# Substitutions in a minibinder against a HEPN domain-containing protein

The target is a HEPN domain-containing protein from Bacillota, possibly a single domain of it.

Target sequence: MGRRRDRSGDSRRYYDWLANAKEDLDAAEILLDSDSTLNACAFHCQQCAEKALKGYVLFKTHQHLDGHNLAWLCRQAMKIDRRFSEWLDESVILNRYYIETRYPADIPLNLDYKTVNRAYDMARSMYRFICDEVYENSDTED

Starting binder sequence: QSLEEVAREIAREKGIDLSDEEIEQFAEFLHDLLGGEDEDLAESLYFYAEHGIFPVLVDRFRRSQQ

All structures and binding outcomes here are computed predictions, and none comes from an experiment.

## 1. F29I+L33N

This mutant ranks far lower than the starting design, which remains the parent sequence. In the binder's helix 2, Phe29 rests on target Tyr103, while Leu33 lies against target Tyr98, Ile99, Arg102 and Tyr103. The mutant cannot be placed reliably, so its contacts are unknown. A polar asparagine probably suits this largely hydrophobic patch poorly, but the loss of the Phe29 ring could also contribute.

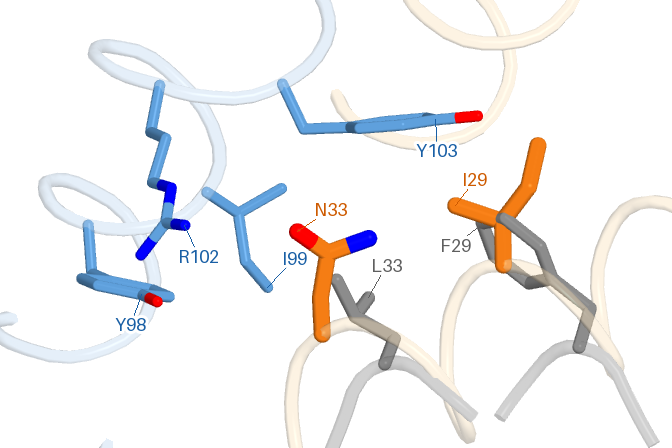
L33N and F29I, with old side chains in gray, new ones in orange, and target Tyr98, Ile99, Arg102 and Tyr103 in blue. Only one of the repeated predictions is pictured each time, with dashes for its possible hydrogen bonds; the text counts only contacts that most of the models share.

## 2. L34I+I53H

The pair gives a large predicted loss. Binder Leu34, in helix 2, makes a backbone-to-backbone hydrogen bond with target His68 and touches target Asn69. Binder Ile53, in helix 4, covers target Val92. No dependable arrangement emerges for the mutant. Isoleucine branches close to the backbone and might disturb the hydrogen bond, while histidine brings polarity to a nonpolar contact. Either could be responsible.

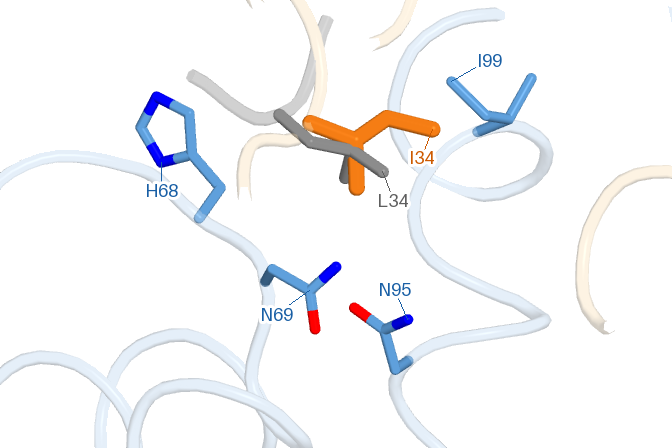
L34I beside target His68, Asn69, Asn95 and Ile99.

## 3. S44T

S44T is predicted to be harmful. Ser44, in the binder's helix 3, hydrogen bonds to target Asn69 and Arg75. Threonine keeps the bond to Asn69 and packs against it, but loses the one to Arg75. Hydrogen bonds from the binder's Asp40 backbone to target Arg75, and from binder Tyr48 to target Asn69, also disappear. This polar network seems to have little room for an extra methyl group, and serine stays.

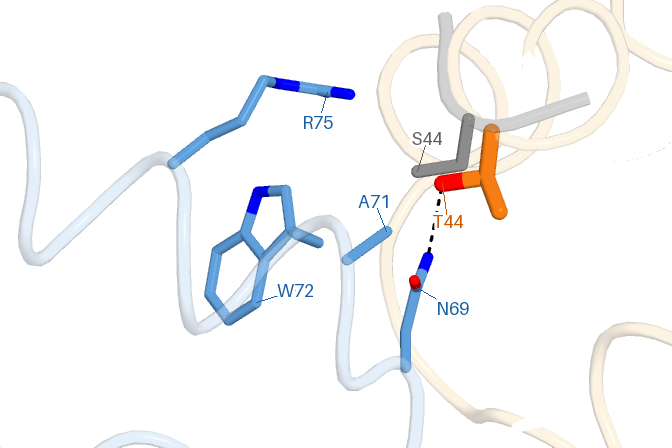
S44T with target Asn69, Ala71, Trp72 and Arg75.

## 4. L34H+D40E

This combination is a much poorer predicted binder. In the parent sequence, Leu34 meets the target loop at His68 and Asn69. Binder Asp40, in helix 3, lies against target Trp72 and hydrogen bonds to it, while its backbone bonds to target Arg75. The mutant's placement is too uncertain to read. Glutamate keeps the charge but may overshoot Trp72, and histidine may fit the loop badly.

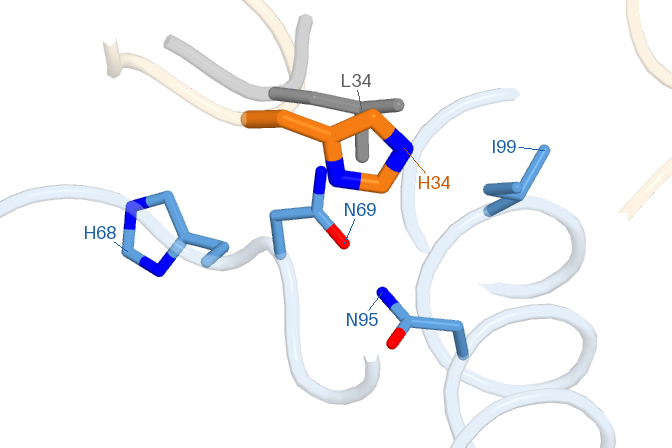
L34H near target His68, Asn69, Asn95 and Ile99.

## 5. F47W+V56K

With these substitutions the design ranks far lower. Binder Phe47, in helix 3, leans on target Arg75 and Leu88, whereas binder Val56, in helix 4, only grazes target Arg96, Ile99 and Glu100. Without a trustworthy model of the mutant, any explanation is tentative. Tryptophan may be too bulky for its site, or lysine may put a positive charge uncomfortably near target Arg96.

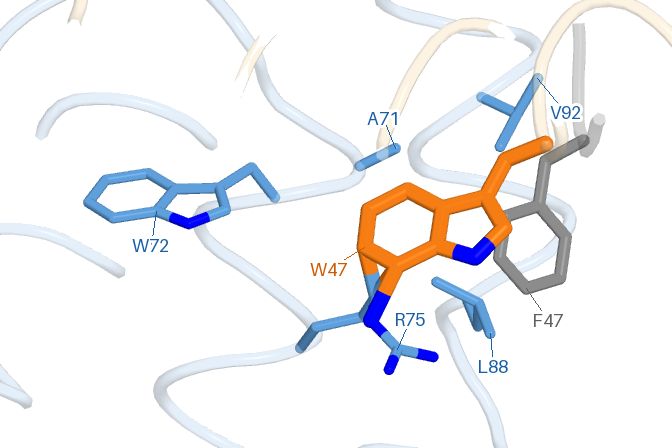
F47W among target Ala71, Trp72, Arg75, Leu88 and Val92.

## 6. F29I+Y48W

The result is a predicted loss. Binder Phe29 normally contacts target Tyr103. Binder Tyr48, in helix 3, sits against target Val92 and Asn95 and hydrogen bonds to target Asn69 and Asn95. How the mutant docks is unresolved. It trades the Tyr48 phenol for a wider indole and removes the ring at position 29, and this pair cannot separate those effects.

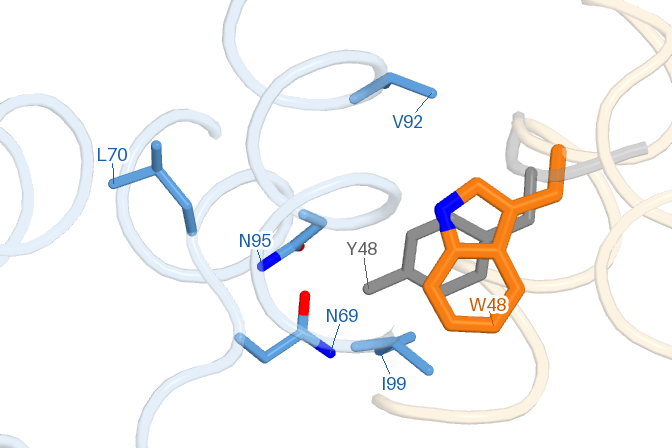
Y48W with target Asn69, Leu70, Val92, Asn95 and Ile99.

## 7. R60Q

R60Q is predicted to be helpful, and the mutant becomes the parent sequence. Arg60, in the binder's helix 4, forms a salt bridge with target Glu100, rests on target Tyr103 and hydrogen bonds to that tyrosine's backbone. Glutamine gives up the salt bridge, preserves the Tyr103 interactions and adds packing against target Ile99.

A salt bridge exposed to water often contributes little, because the separate charges are already well solvated. The likely lesson is that a shorter, neutral side chain fits more closely here while still reaching the target backbone.

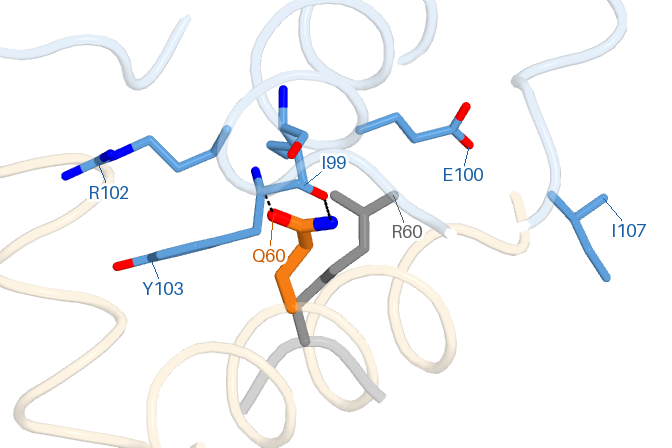
R60Q beside target Ile99, Glu100, Arg102, Tyr103 and Ile107.

## 8. L33K+I53A

Against the new parent sequence, this mutant shows a large predicted loss. Binder Leu33 nestles among target Tyr98, Ile99 and Arg102, with a hydrogen bond from its backbone to Tyr98. Binder Ile53 touches target Val92 and Arg96. The mutant has no reliable docked structure. Lysine would plausibly be costly to bury beside target Arg102, and alanine removes most of the packing surface at position 53.

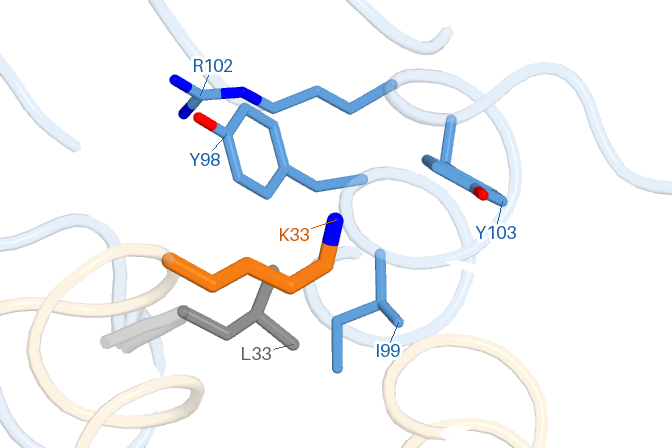
L33K facing target Tyr98, Ile99, Arg102 and Tyr103.

## 9. F29I

On its own, F29I makes a poorer predicted binder. Isoleucine still touches target Tyr103, as phenylalanine does, but the surroundings shift. Binder Leu33 loses its packing and backbone hydrogen bond with target Tyr98, and binder Val56 leaves target Glu100. Binder Leu34 and Gln60 gain contacts with target Tyr98 and Ala105, respectively, and binder Ser64 bonds to target Tyr103, apparently without compensating.

The Phe29 ring may help position helix 2. The loss is milder than in mutant 1, hinting that L33N does its own damage there, although the parent sequences differ.

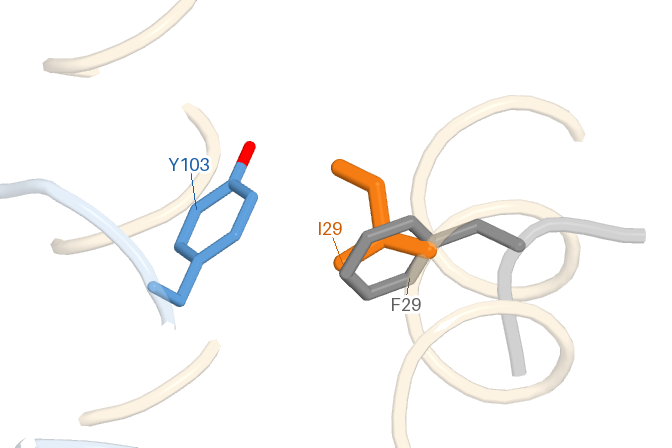
F29I next to target Tyr103.

## 10. Y48F+I53V

This pair ranks higher, and both substitutions are carried forward. Lacking the hydroxyl, binder Phe48 loses the hydrogen bonds to target Asn69 and Asn95, but it stays against target Val92 and Asn95 and now reaches target Ile99. Binder Val53 keeps isoleucine's contact with target Arg96 and lets go of Val92.

A partly buried hydroxyl must repay the cost of leaving water, so a plain hydrophobic ring may serve better here. Neither substitution is tried alone, however, and the gain belongs to the pair.

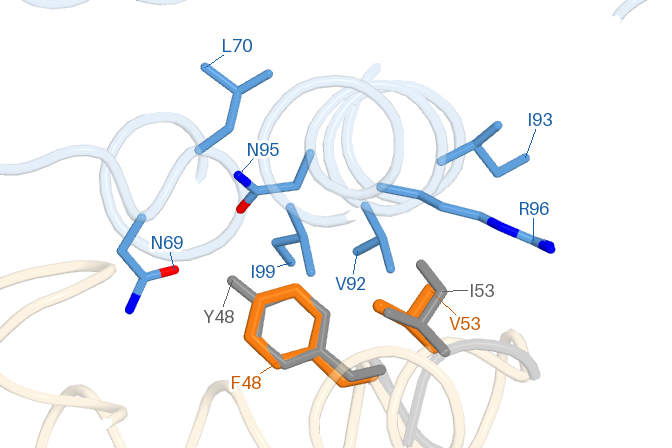
Y48F and I53V with target Asn69, Val92, Asn95, Arg96 and Ile99.

## 11. E43V+F47L

Together these give a predicted gain and join the parent sequence. In helix 3, binder Glu43 lies along target Arg75 and forms a salt bridge with it, while valine retains only the packing. At binder position 47, the contacts move from target Arg75 and Leu88 with phenylalanine to target Val92 with leucine.

Arginine's hydrocarbon stem can make a good partner for valine, and leucine may cover the Val92 surface that position 53 has vacated. Which substitution matters more is unknown.

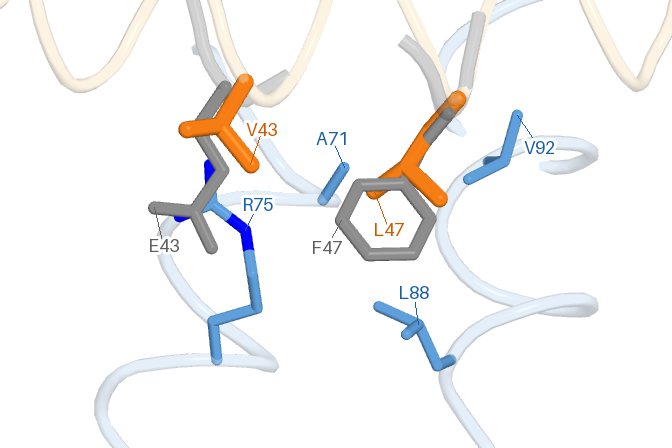
F47L and E43V near target Ala71, Arg75, Leu88 and Val92.

## 12. D32S

D32S is predicted to be harmless, ranking about level with the parent sequence, and is not adopted. Neither aspartate nor serine at this helix 2 position makes a lasting contact with the target. The salt bridge from binder Arg63 to target Asp106 disappears in the mutant, which suggests that the prediction depends little on it.

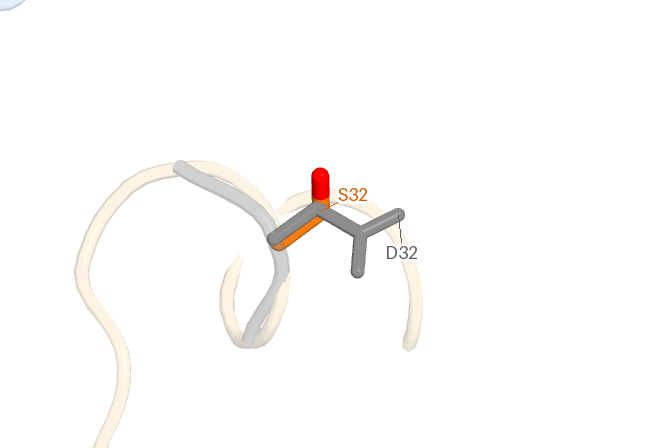
D32S, with no target residue near enough to be drawn.

## 13. V43D+Q60F

This mutant is predicted to be very harmful. Binder Asp43 hardly reaches target Arg75, where valine packs, so the opposite charges yield no salt bridge. Binder Phe60 lies against target Ile99, Glu100 and Tyr103 but cannot make glutamine's hydrogen bond to the Tyr103 backbone.

Elsewhere, binder Leu33 gains contact with target Tyr103, but the backbones of binder Leu33 and Asp40 lose their bonds to target Tyr98 and Arg75, and binder Phe48 leaves target Ile99. The pair appears to unsettle much of the interface.

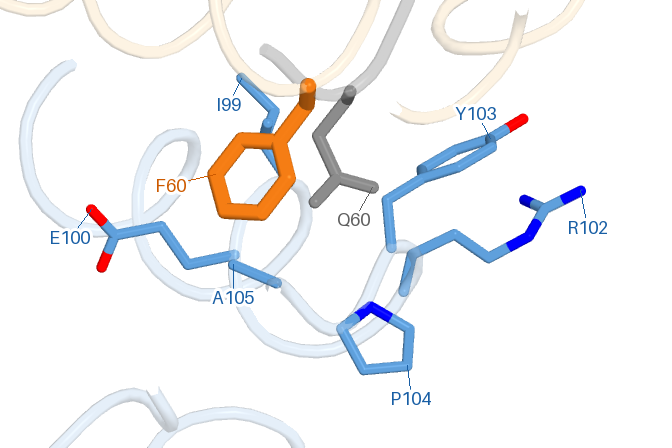
Q60F with target Ile99, Glu100, Arg102, Tyr103, Pro104 and Ala105.

## 14. L34F+Q60T

Here the design ranks lower. Binder Phe34 keeps the backbone bond to target His68 and the contact with Asn69, but trades leucine's packing on target His68 and Tyr98 for Ile99. Binder Phe48 loses Ile99, perhaps displaced by the new ring.

Binder Thr60 still touches target Ile99 and Tyr103, yet seems too short to bond to the Tyr103 backbone. Binder Arg63 takes up such a bond and drops its salt bridge with target Asp106. Either substitution could account for the decline.

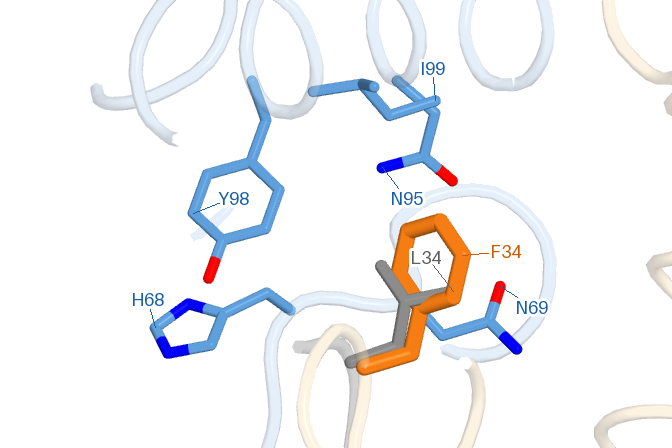
L34F among target His68, Asn69, Asn95, Tyr98 and Ile99.

## 15. L34F+Q60E

This pairing is a far poorer predicted binder than the parent sequence. Binder Phe34 retains all of leucine's contacts and adds target Ile99, which binder Phe48 again loses. Binder Glu60 touches only Ile99, giving up both the packing and the hydrogen bond at target Tyr103. Binder Ser64 also leaves Tyr103, and binder Arg63 loses its salt bridge.

Since mutant 14 shares L34F, the steeper fall points to glutamate. It resembles glutamine in shape, but its charged side chain cannot donate a hydrogen bond and may be repelled by target Glu100.

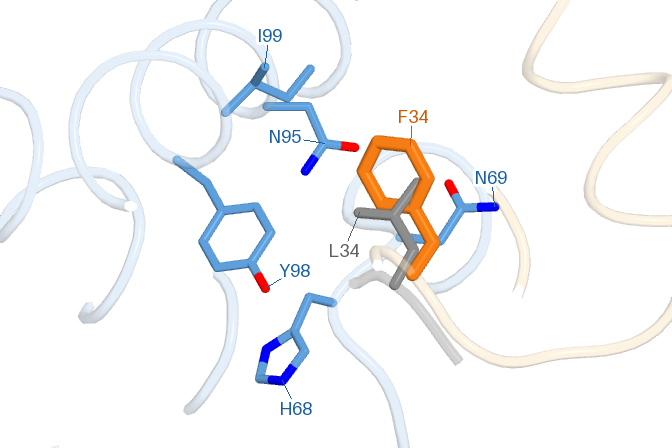
L34F alongside target His68, Asn69, Asn95, Tyr98 and Ile99.

## 16. H51N+Q60M

A large predicted loss follows. Binder His51, in helix 3, hydrogen bonds to target Asp89 and touches Asp89 and Val92, whereas the shorter asparagine keeps only Val92. Binder Met60 preserves the packing on target Ile99 and Tyr103 without the backbone hydrogen bond. Binder Leu33 also loses its bond to target Tyr98, and binder Phe48 its contact with Ile99. Packing alone apparently does not replace the polar interactions, though the blame cannot be divided.

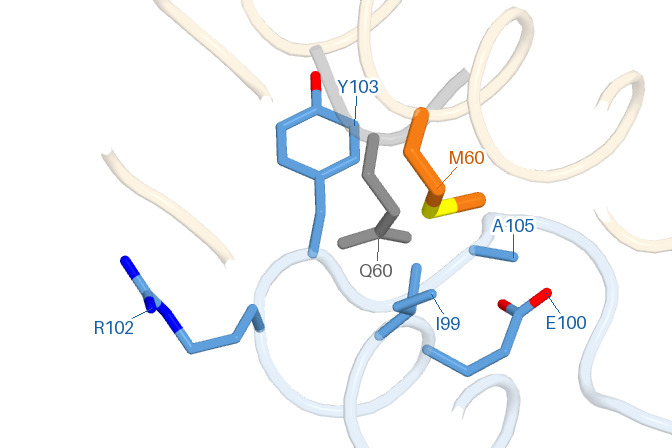
Q60M beside target Ile99, Glu100, Arg102, Tyr103 and Ala105.

## 17. E24R

E24R leaves the ranking essentially unchanged, so the parent sequence is retained. Binder position 24, in helix 2, has no persistent target contact with either side chain. Even a charge reversal seems tolerated at this site outside the interface.

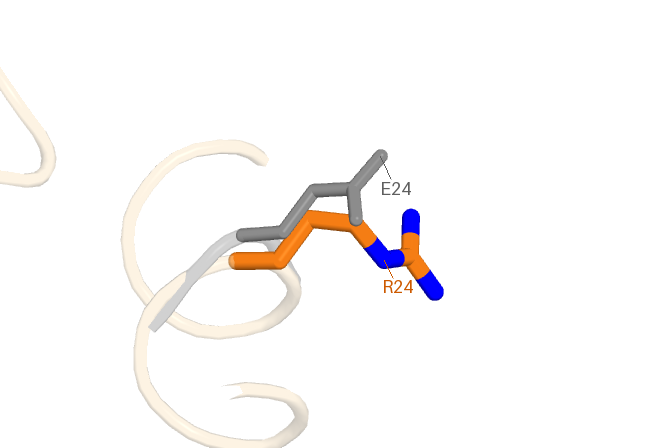
E24R, with no target residue within drawing distance.

## 18. F48W

F48W is predicted to be harmful. Binder Trp48 keeps phenylalanine's contacts with target Val92 and Asn95, but touches target Asn69 in place of Ile99. Binder Leu33 loses its backbone bond to target Tyr98, and binder Val53 comes away from target Arg96. The larger ring probably nudges neighboring helices out of place, which is consistent with the loss in mutant 6.

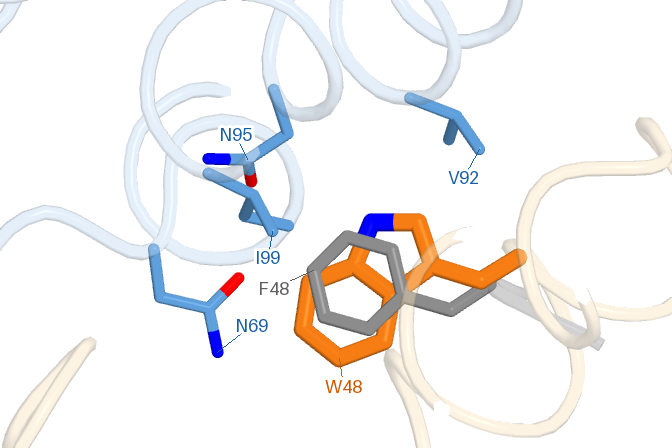
F48W with target Asn69, Val92, Asn95 and Ile99.

## The final design and what the target favors

The best design is mutant 11, which carries E43V+F47L+Y48F+I53V+R60Q. It ranks far higher than the start, and its interface is predicted with confidence.

Final binder sequence: QSLEEVAREIAREKGIDLSDEEIEQFAEFLHDLLGGEDEDLAVSLYLFAEHGVFPVLVDQFRRSQQ

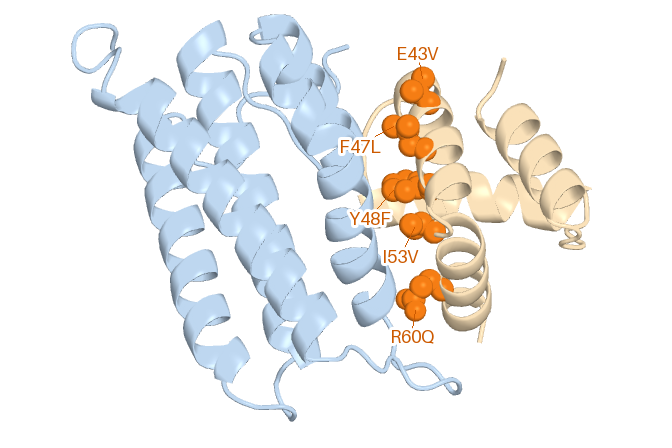
The whole final complex, with the target in pale blue, the binder in pale orange and side chains that differ from the start as orange spheres.

In the binder's helix 2, the predictions favor Leu33 and Leu34, which pack around target Tyr98 and hydrogen bond through their backbones to target Tyr98 and His68. Every replacement of these leucines ranks lower, though always alongside another substitution. At nearby position 29, phenylalanine is preferred to isoleucine.

In helix 3, they favor a small hydroxyl at Ser44, bridging target Asn69 and Arg75, with binder Asp40 and His51 bonding to target Trp72 and Asp89. Moderately sized hydrophobic residues supply the packing: Val43 on target Arg75, Leu47 on target Val92, and Phe48 across target Val92, Asn95 and Ile99.

In helix 4, Val53, Val56 and Leu57 cover target Arg96, Glu100 and Ile99, respectively. Position 60 does best with glutamine, a neutral hydrogen bond donor that reaches the backbone of target Tyr103 while packing on Ile99.

The predictions disfavor extra bulk at binder positions 44 and 48, a negative charge at 60 and, less certainly, polar residues at 33 and 34. Salt bridges from positions 43, 60 and 63 appear dispensable, so close packing and well-placed hydrogen bonds are expected to matter more against this target than pairing its surface charges.